User: A tryptophan stands out in a loop at this site on dTDP-4-dehydrorhamnose 3,5-epimerase from Spirochaetales. How does this antibody Fv meet it?

Target sequence: MPFTFTPGPLAGLVLIEPRRFPDGRGWFQEGYKRSDFVQAGIRENFVQDNLSRSSKGTLRGLHFQKGASAQGKLVSVLAGAVWDVAVDIRPDSPTKGQWFGVELTADLPRLFYIPPGFAHGFVALQDDTLYNYKCTAEYHKASEGGIVWNDLTLAIKWPLTEVQVSDKDGVLPTWKEFWS

Starting Fv: VH: DVQLQESGPSLVKPSQTLSLTCSVTGDSDTDSAWSWIRKFPGNRLEYMGYVLSDGKTKYNPSLKSRISITRDTSKNQYYLDLNSVTTEDTATYYCANLSNLYWGQGTLVTVSA VL: DIVLTQSPATLSVTPGNSVSLSCRASQSISNQLHWYQQKSHESPRLLIKFASQRLSGIPSRFSGSGSGTDFTLSINSVETEDFGMYFCQQRYLMPFTFGGGTKLEIK

The predicted pose of the binder on its target:
């Protein structure tokens, strides 16, 4: 039983707790295992892994890819901690425009699965945060989209007041502009 | 290592269109986005708007439909058009990158009969 | 539009002394406030991003603080090259408005 799968509050989100096996030298855990994930209903193939290192307060998002390049993402934290956010952007969803945020840390291992149809972002809660996510579709520049992190309609409650965003992320469309 | 230079007329008559060009050198990032800012007599700065790498724009609502910002990526230039100007549009006009880290020298445009 | 009120409008200082310049926002802007210096006949120069992050090449005598609505630019031991105009800009919501400026001049 190397993974425990718990549905998130928005349909399609899944929190995953891997079993960690400690010994006197450290610990071992399985990070991903296709057969267990398929059994739990996560059937997509992961085709690209992305890694980043971020200082405390680095905020990236909210990002997605449109159309055929839409990405499911499996998020994990290898060092440090993040607050990770998914926003429901599915046009016909009863939870469209709702968001869910979760703290992910290296010390209390938990993965977060975000299916296609969500905008995704995070803020690093510690310096030297190592962040990994597996994607179900490769990066496709022409399909990129986003929603600005501080959108007033979404009203995401970020746990830090001191954040740094890229210039590009600071001028992403508002929720209203995205749907207009 | 990016350099910006504004060009265009220094004098425009009321009711005409103010047209300026920003020429960018040393920028190899085709995803760059660019903005226009103006400084009025009396040292008041106004953010006018920006154009993104995909051509999408956002403008200061105070300028309404009078403003247009466009780009020509093949020439590494971007443009400001401000319609129906009045003497209140007399200002020094700056082009700058989206982060406002790199600025042009500024060009004074006087709107006068 | 988010209004930024800078005070004082003019600040006279003897070189070697320290000063603080104030910027107050009409609503919370988190830490999304930047500081610029503009000397006579020059373009604005970005000094501080995100209220407190000094850019590379900016002297360590410049520092910024604040979050929400109240922000401060501090200059420890003012030098003659520091005289000029100082502007704050919010980049929380478009339009990215500027404050009215503080003129730092020799006493």
């Amino acid at each position: 039983m190397p993974f425990t799968f718990t549905p998130g509050p928005l349909a399609g989100l899944v929190l995953i707790e891997p079993r960690r096996f400690p010994d006197g030298r450290g610990w071992f855990q399985e990070g991903y295992k296709r057969s267990d994930f398929v059994q739990a209903g996560i059937r997509e193939n992961f085709v690209q892994d992305n890694l980043s290192r971020s200082s405390k307060g680095t905020l990236r998002g909210l990002h997605f890819q449109k159309g055929a390049s839409a990405q499911g993402k499996l998020v994990s934290v290898l060092a440090g901690a993040v607050w990770d956010v998914a926003v429901d952007i599915r046009p016909d969803s009863p939870t469209k425009g709702q968001w869910f945020g979760v703290e992910l840390t290296a010390d209390l291992p938990r993965l977060f699965y975000i299916p296609p149809g969500f905008a995704h972002g995070f803020v690093a809660l510690q310096d030297d945060t190592l962040y990994n996510y597996k994607c179900t579709a490769e990066y496709h520049k022409a399909s990129e989209g986003g929603i600005v992190w501080n959108d007033l309609t979404l009203a995401i409650k970020w746990p830090l007041t001191e954040v740094q965003v890229s210039d590009k992320d600071g001028v992403l469309p508002t929720w209203k502009e995205f749907w207009s | 290592d990016v350099q910006l230079q504004e060009s265009g007329p220094s004098l425009v008559k009321p009711s005409q269109t103010l047209s300026l060009t920003c020429s960018v050198t040393g920028d190899s990032d085709t995803d760059s986005a660019w903005s226009w800012i103006r400084k009025f007599p009396g040292n008041r700065l106004e953010y006018m708007g920006y154009v993104l790498s995909d051509g999408k724009t956002k403008y200061n609502p105070s300028l309404k439909s009078r403003i247009s910002i466009t780009r020509d990526t093949s020439k590494n230039q971007y443009y400001l058009d401000l319609n129906s100007v009045t003497t209140e549009d007399t200002a020094t006009y700056y082009c700058a990158n989206l982060s406002n880290l790199y600025w042009g020298q500024g060009t004074l445009v006087t709107v006068s009969a | 539009d988010i209004v930024l009120t800078q005070s004082p409008a003019t600040l006279s200082v003897t070189p070697g002394n320290s000063v603080s310049l104030s910027c107050r926002a009409s609503q919370s802007i988190s830490n999304q406030l930047h500081w610029y210096q503009q000397k006579s006949h020059e373009s604005p120069r970005l000094l501080i991003k995100f209220a407190s992050q000094r850019l590379s090449g900016i002297p360590s005598r410049f520092s910024g603080s604040g979050s929400g609505t109240d922000f401060t630019l501090s200059i420890n031991s003012v030098e003659t090259e520091d005289f000029g105009m100082y502007f704050c800009q919010q980049r929380y919501l478009m339009p990215f408005t500027f404050g009215g400026g503080t003129k730092l001049e020799i006493k």

Advisor: That is W149, contacted by LC Q32. The light chain (LC) also covers N150 and the T161–V165 loop, the heavy chain (HC) reaches K141, D167 and E177, and both meet V171. Numbering is sequential along each chain, and residues without HC or LC are the target's. Nothing here has been made or tested: structures and binding effects are all predictions. Each round is compared with the baseline, the best design so far.

User: I claim LC F50R binds better than the baseline. Agree or disagree?

Advisor: Disagree; it is predicted to bind far worse. LC F50, in CDR-L2, rests against Q164 and V165, while the arginine variant has no reliable pose. A flexible, charged side chain probably substitutes poorly for that flat ring.

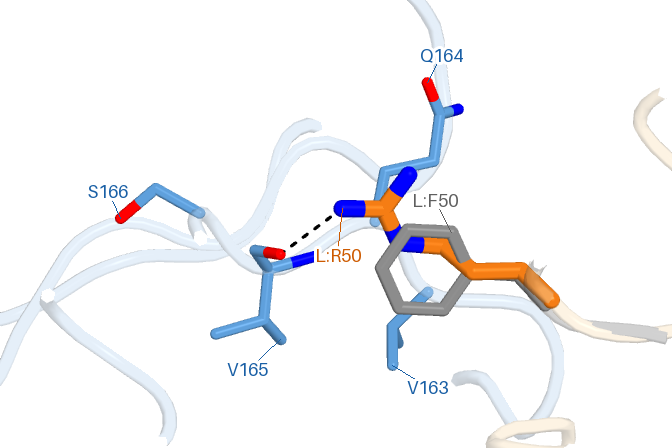
LC F50R beside V163–S166, with the old side chain gray, the new one orange and target residues blue. These views use one predicted model apiece and draw its polar contacts as dashes; the text counts only contacts that most of the models share.

User: What's the binding outcome of HC T30S + LC F96G?

Advisor: A predicted improvement, making this the baseline. HC residue 30 gives up a faint contact with K141, and LC residue 96 loses V171. However, LC M94 now meets V171, and LC R91 forms a salt bridge with D167. Removing the ring may let CDR-L3 settle differently, but neither swap is isolated.

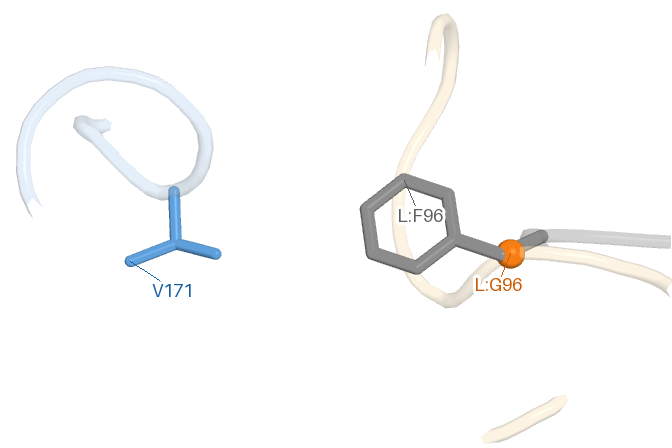
LC F96G beside V171.

User: Would LC N31F + LC Y92Q be a gain or a loss?

Advisor: A large predicted loss. LC N31 contacts E162 and hydrogen-bonds to the V163 backbone, while LC Y92 lies against W149 and N150. The variant cannot be placed confidently. Phenylalanine has no hydrogen-bonding side chain and glutamine has no ring, so either could be responsible.

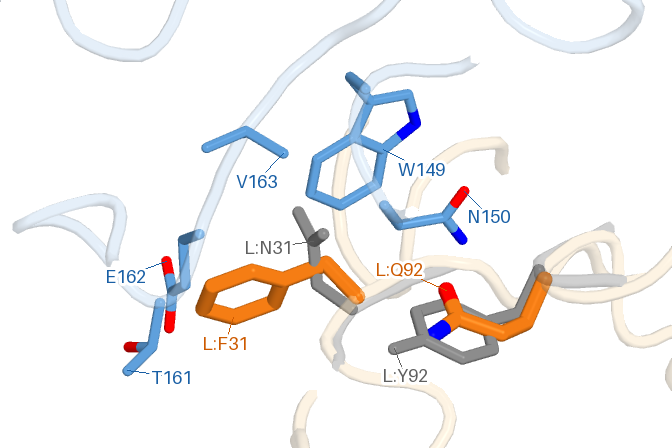
LC N31F + LC Y92Q overlaid on the baseline pose, with W149, N150 and T161–V163.

User: Tell me whether HC S32R + HC Y50K gains or loses affinity.

Advisor: It loses a great deal of predicted affinity, and its pose is uncertain. HC S32 has no lasting target contact, whereas HC Y50 covers V171. Lysine's charge plausibly suits that nonpolar valine poorly, though the bulky arginine may also interfere.

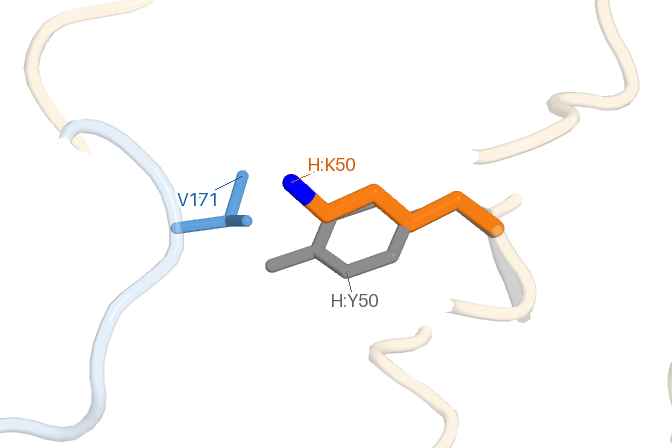
HC Y50K overlaid on the baseline pose, beside V171.

User: Can I order LC F50W without worrying about losing binding?

Advisor: As far as predictions go, yes; binding should hold steady. Tryptophan keeps Q164 but loses V165, and LC K49 gains a salt bridge with D167. Another aromatic seems acceptable here, but the baseline stays.

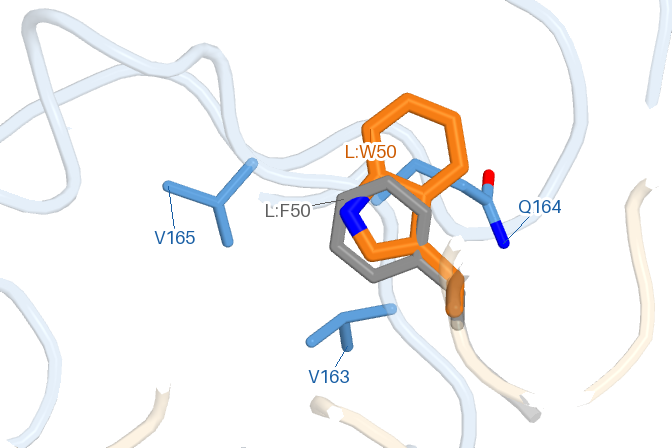
LC F50W beside V163–V165.

User: Say whether HC L52I raises binding.

Advisor: It doesn't; predicted binding falls. HC L52, in CDR-H2, sits against V171, which isoleucine only grazes. Both are nonpolar and equal in size, so branching closer to the backbone probably spoils the fit.

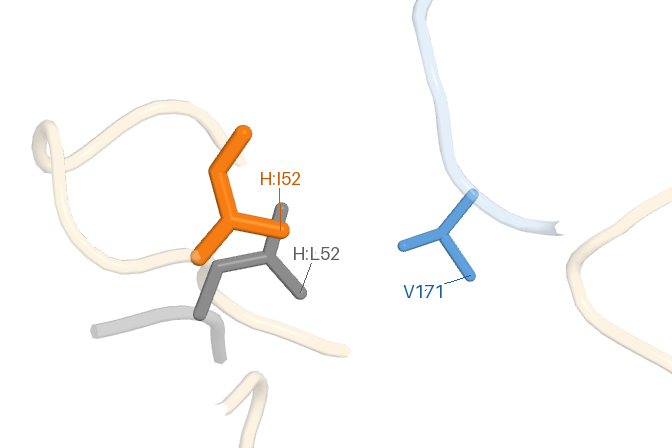
HC L52I beside V171.

User: My claim is that LC N31K + LC R91A beats the baseline. Do you agree?

Advisor: No; modelled binding is far worse. Lysine keeps E162 but loses the V163 backbone hydrogen bond, and alanine removes the D167 salt bridge. LC Q32 shifts from W149 and V163 to V165, while LC S30 picks up the V163 backbone. These replacements apparently fall short, though the swaps' separate costs are unknown.

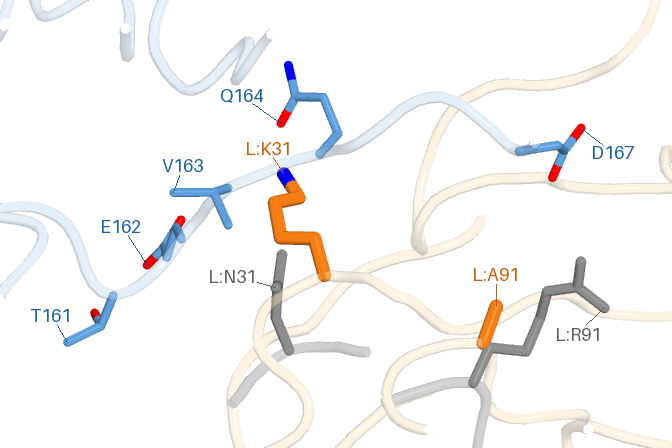
LC N31K + LC R91A with T161–Q164 and D167.

User: What happens to binding with HC K58H + HC L98S?

Advisor: A large predicted reduction, with no dependable pose. HC K58 pairs with E177, and HC L98, in CDR-H3, touches D167 and V171. Histidine is shorter than lysine and mostly neutral, and serine offers little nonpolar surface, so both contacts are probably compromised.

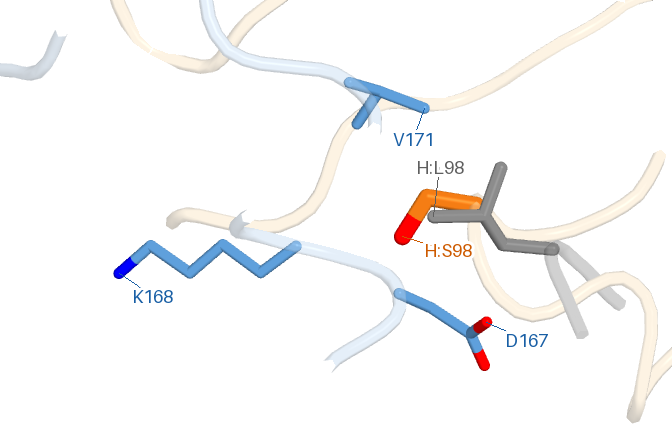
HC L98S beside D167, K168 and V171.

User: Is LC S30Q a gain or a loss?

Advisor: A predicted gain, and it joins the baseline. In CDR-L1, serine's hydrogen bond to the T161 backbone gives way to glutamine lying against T161. The longer side chain may offer enough surface to outweigh the lost bond.

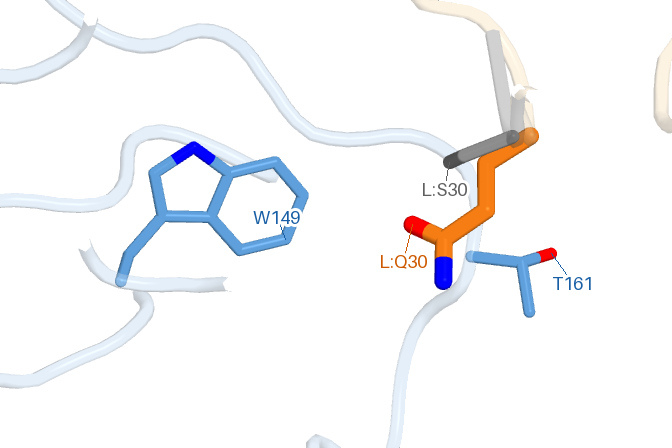
LC S30Q beside W149 and T161.

User: Does HC L52A + HC S99H gain or lose affinity?

Advisor: It loses heavily in the prediction, and no trustworthy pose emerges. HC L52 contacts V171, and HC S99 just brushes D167. Alanine probably cannot reach the valine, consistent with isoleucine's poorer contact, but histidine could also crowd D167.

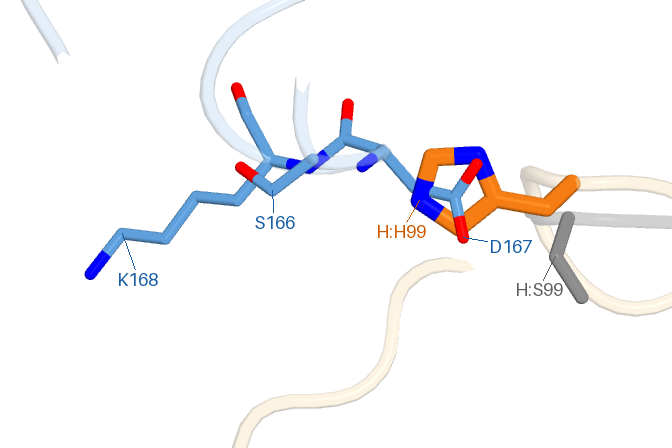
HC S99H overlaid on the baseline pose, beside S166–K168.

User: Could I order LC Q53H + LC M94H without losing binding?

Advisor: Yes, binding is expected to stay about level. LC H53 turns a faint contact with Q164 into a fuller one, while LC H94 loses methionine's contact with V171. These may cancel, or both may matter little. The baseline is unchanged.

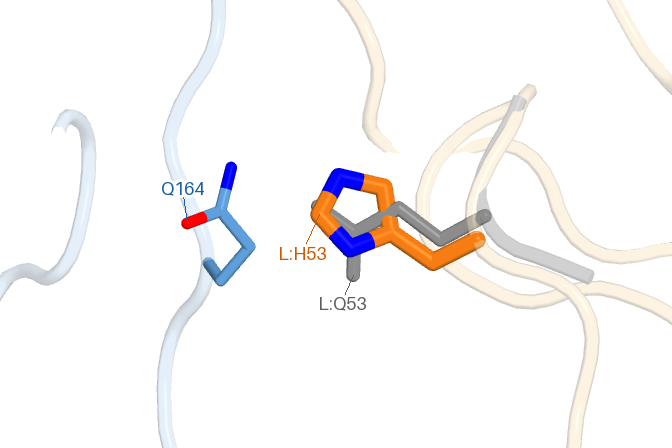
LC Q53H beside Q164.

User: Does HC Y50M + HC S99N raise binding?

Advisor: No, it lowers predicted binding. Methionine still contacts V171, and asparagine now lies against D167 and hydrogen-bonds to it. HC K58 also gains V171 and the L172 backbone, while LC M94 loses V171. Losing the tyrosine ring may cost something, but the contacts don't clearly explain the decline.

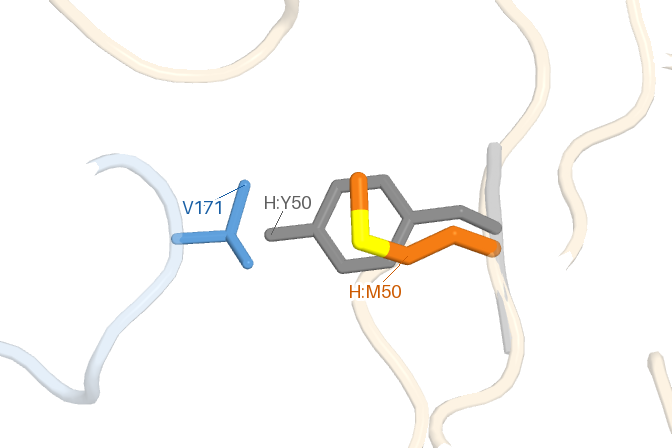
HC Y50M beside V171.

User: I say LC F50W + LC Q53T is a better binder. Agree or disagree?

Advisor: Disagree; it is predicted to be about equal, so the baseline stands. Tryptophan keeps Q164 and trades surface contact with V165 for a hydrogen bond to its backbone. Threonine loses the slight contact with Q164, which seems dispensable.

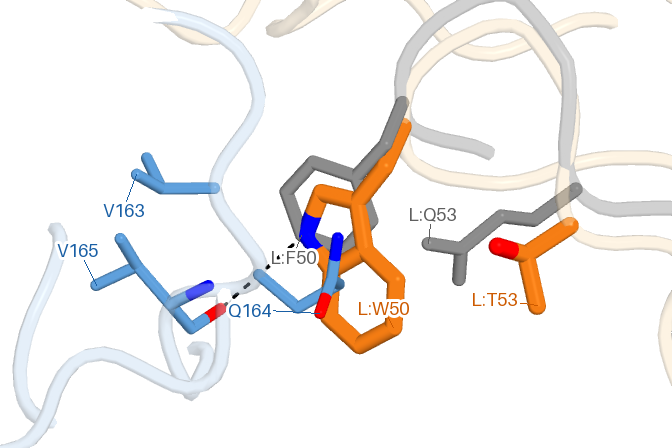
LC F50W + LC Q53T beside V163–V165.

User: What's the outcome of LC M94Q + LC G96F?

Advisor: Better predicted binding, and both swaps enter the baseline. The restored phenylalanine takes over V171, while LC Q94 only skims G170 and V171. HC S99 closes on D167, although HC K56 approaches the like-charged K66. Since the ring's removal also accompanied a gain, its value may depend on neighbors such as LC residue 94.

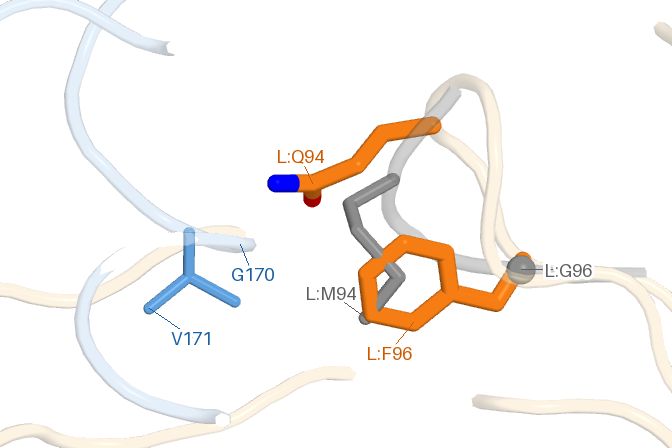
LC M94Q + LC G96F beside G170 and V171.

User: Would LC Q30V + LC N31E be a gain or a loss?

Advisor: A steep predicted loss, leaving the pose unresolved. The original residues contact T161, E162 and the V163 backbone. Valine shortens the reach toward T161, while glutamate cannot donate asparagine's hydrogen bond and may repel E162. Either could contribute.

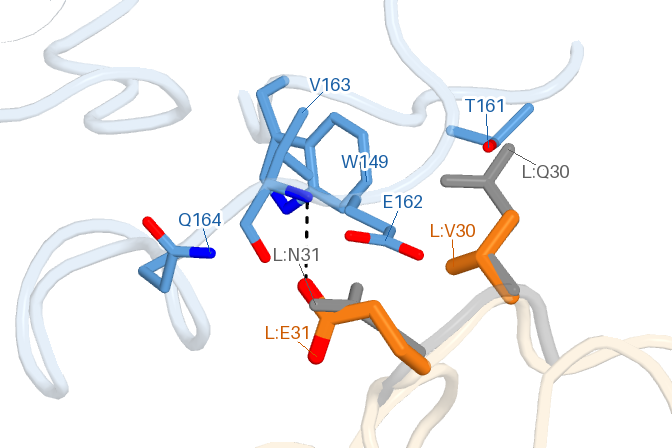
LC Q30V + LC N31E with W149 and T161–Q164.

User: Tell me how affinity moves with LC F50L + LC Y92L.

Advisor: It drops sharply in the model. LC L50 keeps Q164 but loses V165. LC L92 keeps W149 and its own backbone's hydrogen bond to N150, but no longer lies against N150. LC Q32 also loses W149. Leucine seems an inadequate replacement for at least one of these rings.

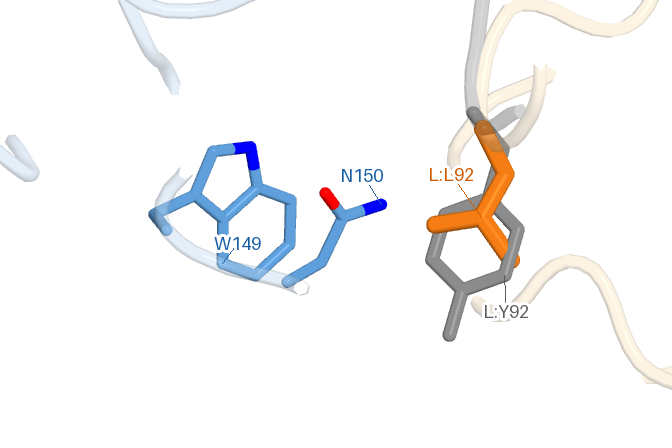
LC Y92L beside W149 and N150.

User: Is HC K58M + LC Y92L safe to order?

Advisor: No, binding is predicted to fall a long way. Uncharged methionine forfeits the E177 salt bridge. LC L92 again loses surface contact with N150, and LC Q32 again leaves W149. HC K56 moves away from K66, but HC D31 nears the like-charged E144. The recurring losses point toward LC Y92L, though it never appears alone.

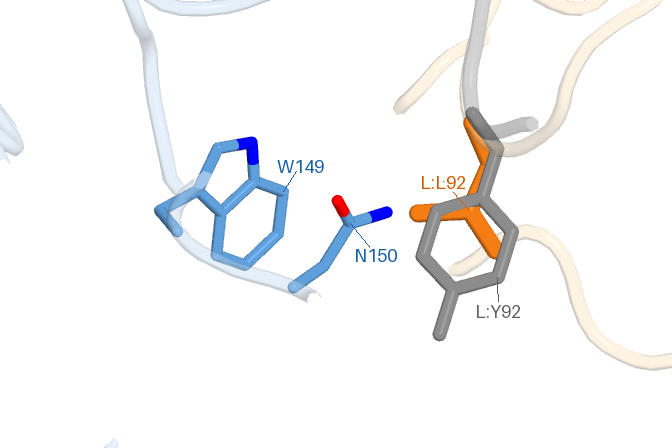
LC Y92L beside W149 and N150.

User: Which design comes out best, and what does this target want?

Advisor: The best carries HC T30S + LC S30Q + LC M94Q, with LC F96 restored. It is predicted to bind far better than the start, with a confidently modelled interface.

Final Fv: VH: DVQLQESGPSLVKPSQTLSLTCSVTGDSDSDSAWSWIRKFPGNRLEYMGYVLSDGKTKYNPSLKSRISITRDTSKNQYYLDLNSVTTEDTATYYCANLSNLYWGQGTLVTVSA VL: DIVLTQSPATLSVTPGNSVSLSCRASQSIQNQLHWYQQKSHESPRLLIKFASQRLSGIPSRFSGSGSGTDFTLSINSVETEDFGMYFCQQRYLQPFTFGGGTKLEIK

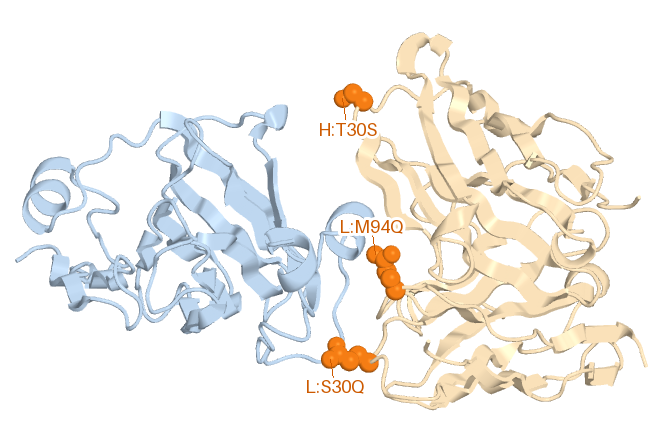
The whole final complex, with the target pale blue, the binder pale orange and side chains that differ from the start as orange spheres.

The predictions favor well-fitted nonpolar surface around V171, from HC Y50, HC L98 and, in this design, LC F96. Leucine is also preferred over isoleucine at HC residue 52. Along the loops, they favor phenylalanine or tryptophan at LC residue 50 beside Q164 and V165, and LC Y92 beside W149 and N150.

They also favor neutral amides in CDR-L1: LC Q30 against T161, with LC N31 and LC Q32 hydrogen-bonding to the V163 backbone. Complementary charges complete the interface, HC K58 with E177 and HC D31 with K141, where HC S30 adds a hydrogen bond.

The predictions argue against putting charge in place of the rings at HC residue 50 or LC residue 50, shrinking the leucines around V171, removing salt bridges, or replacing LC N31 or LC Y92. Most of those warnings rest on paired swaps, so blame for any one position remains an inference.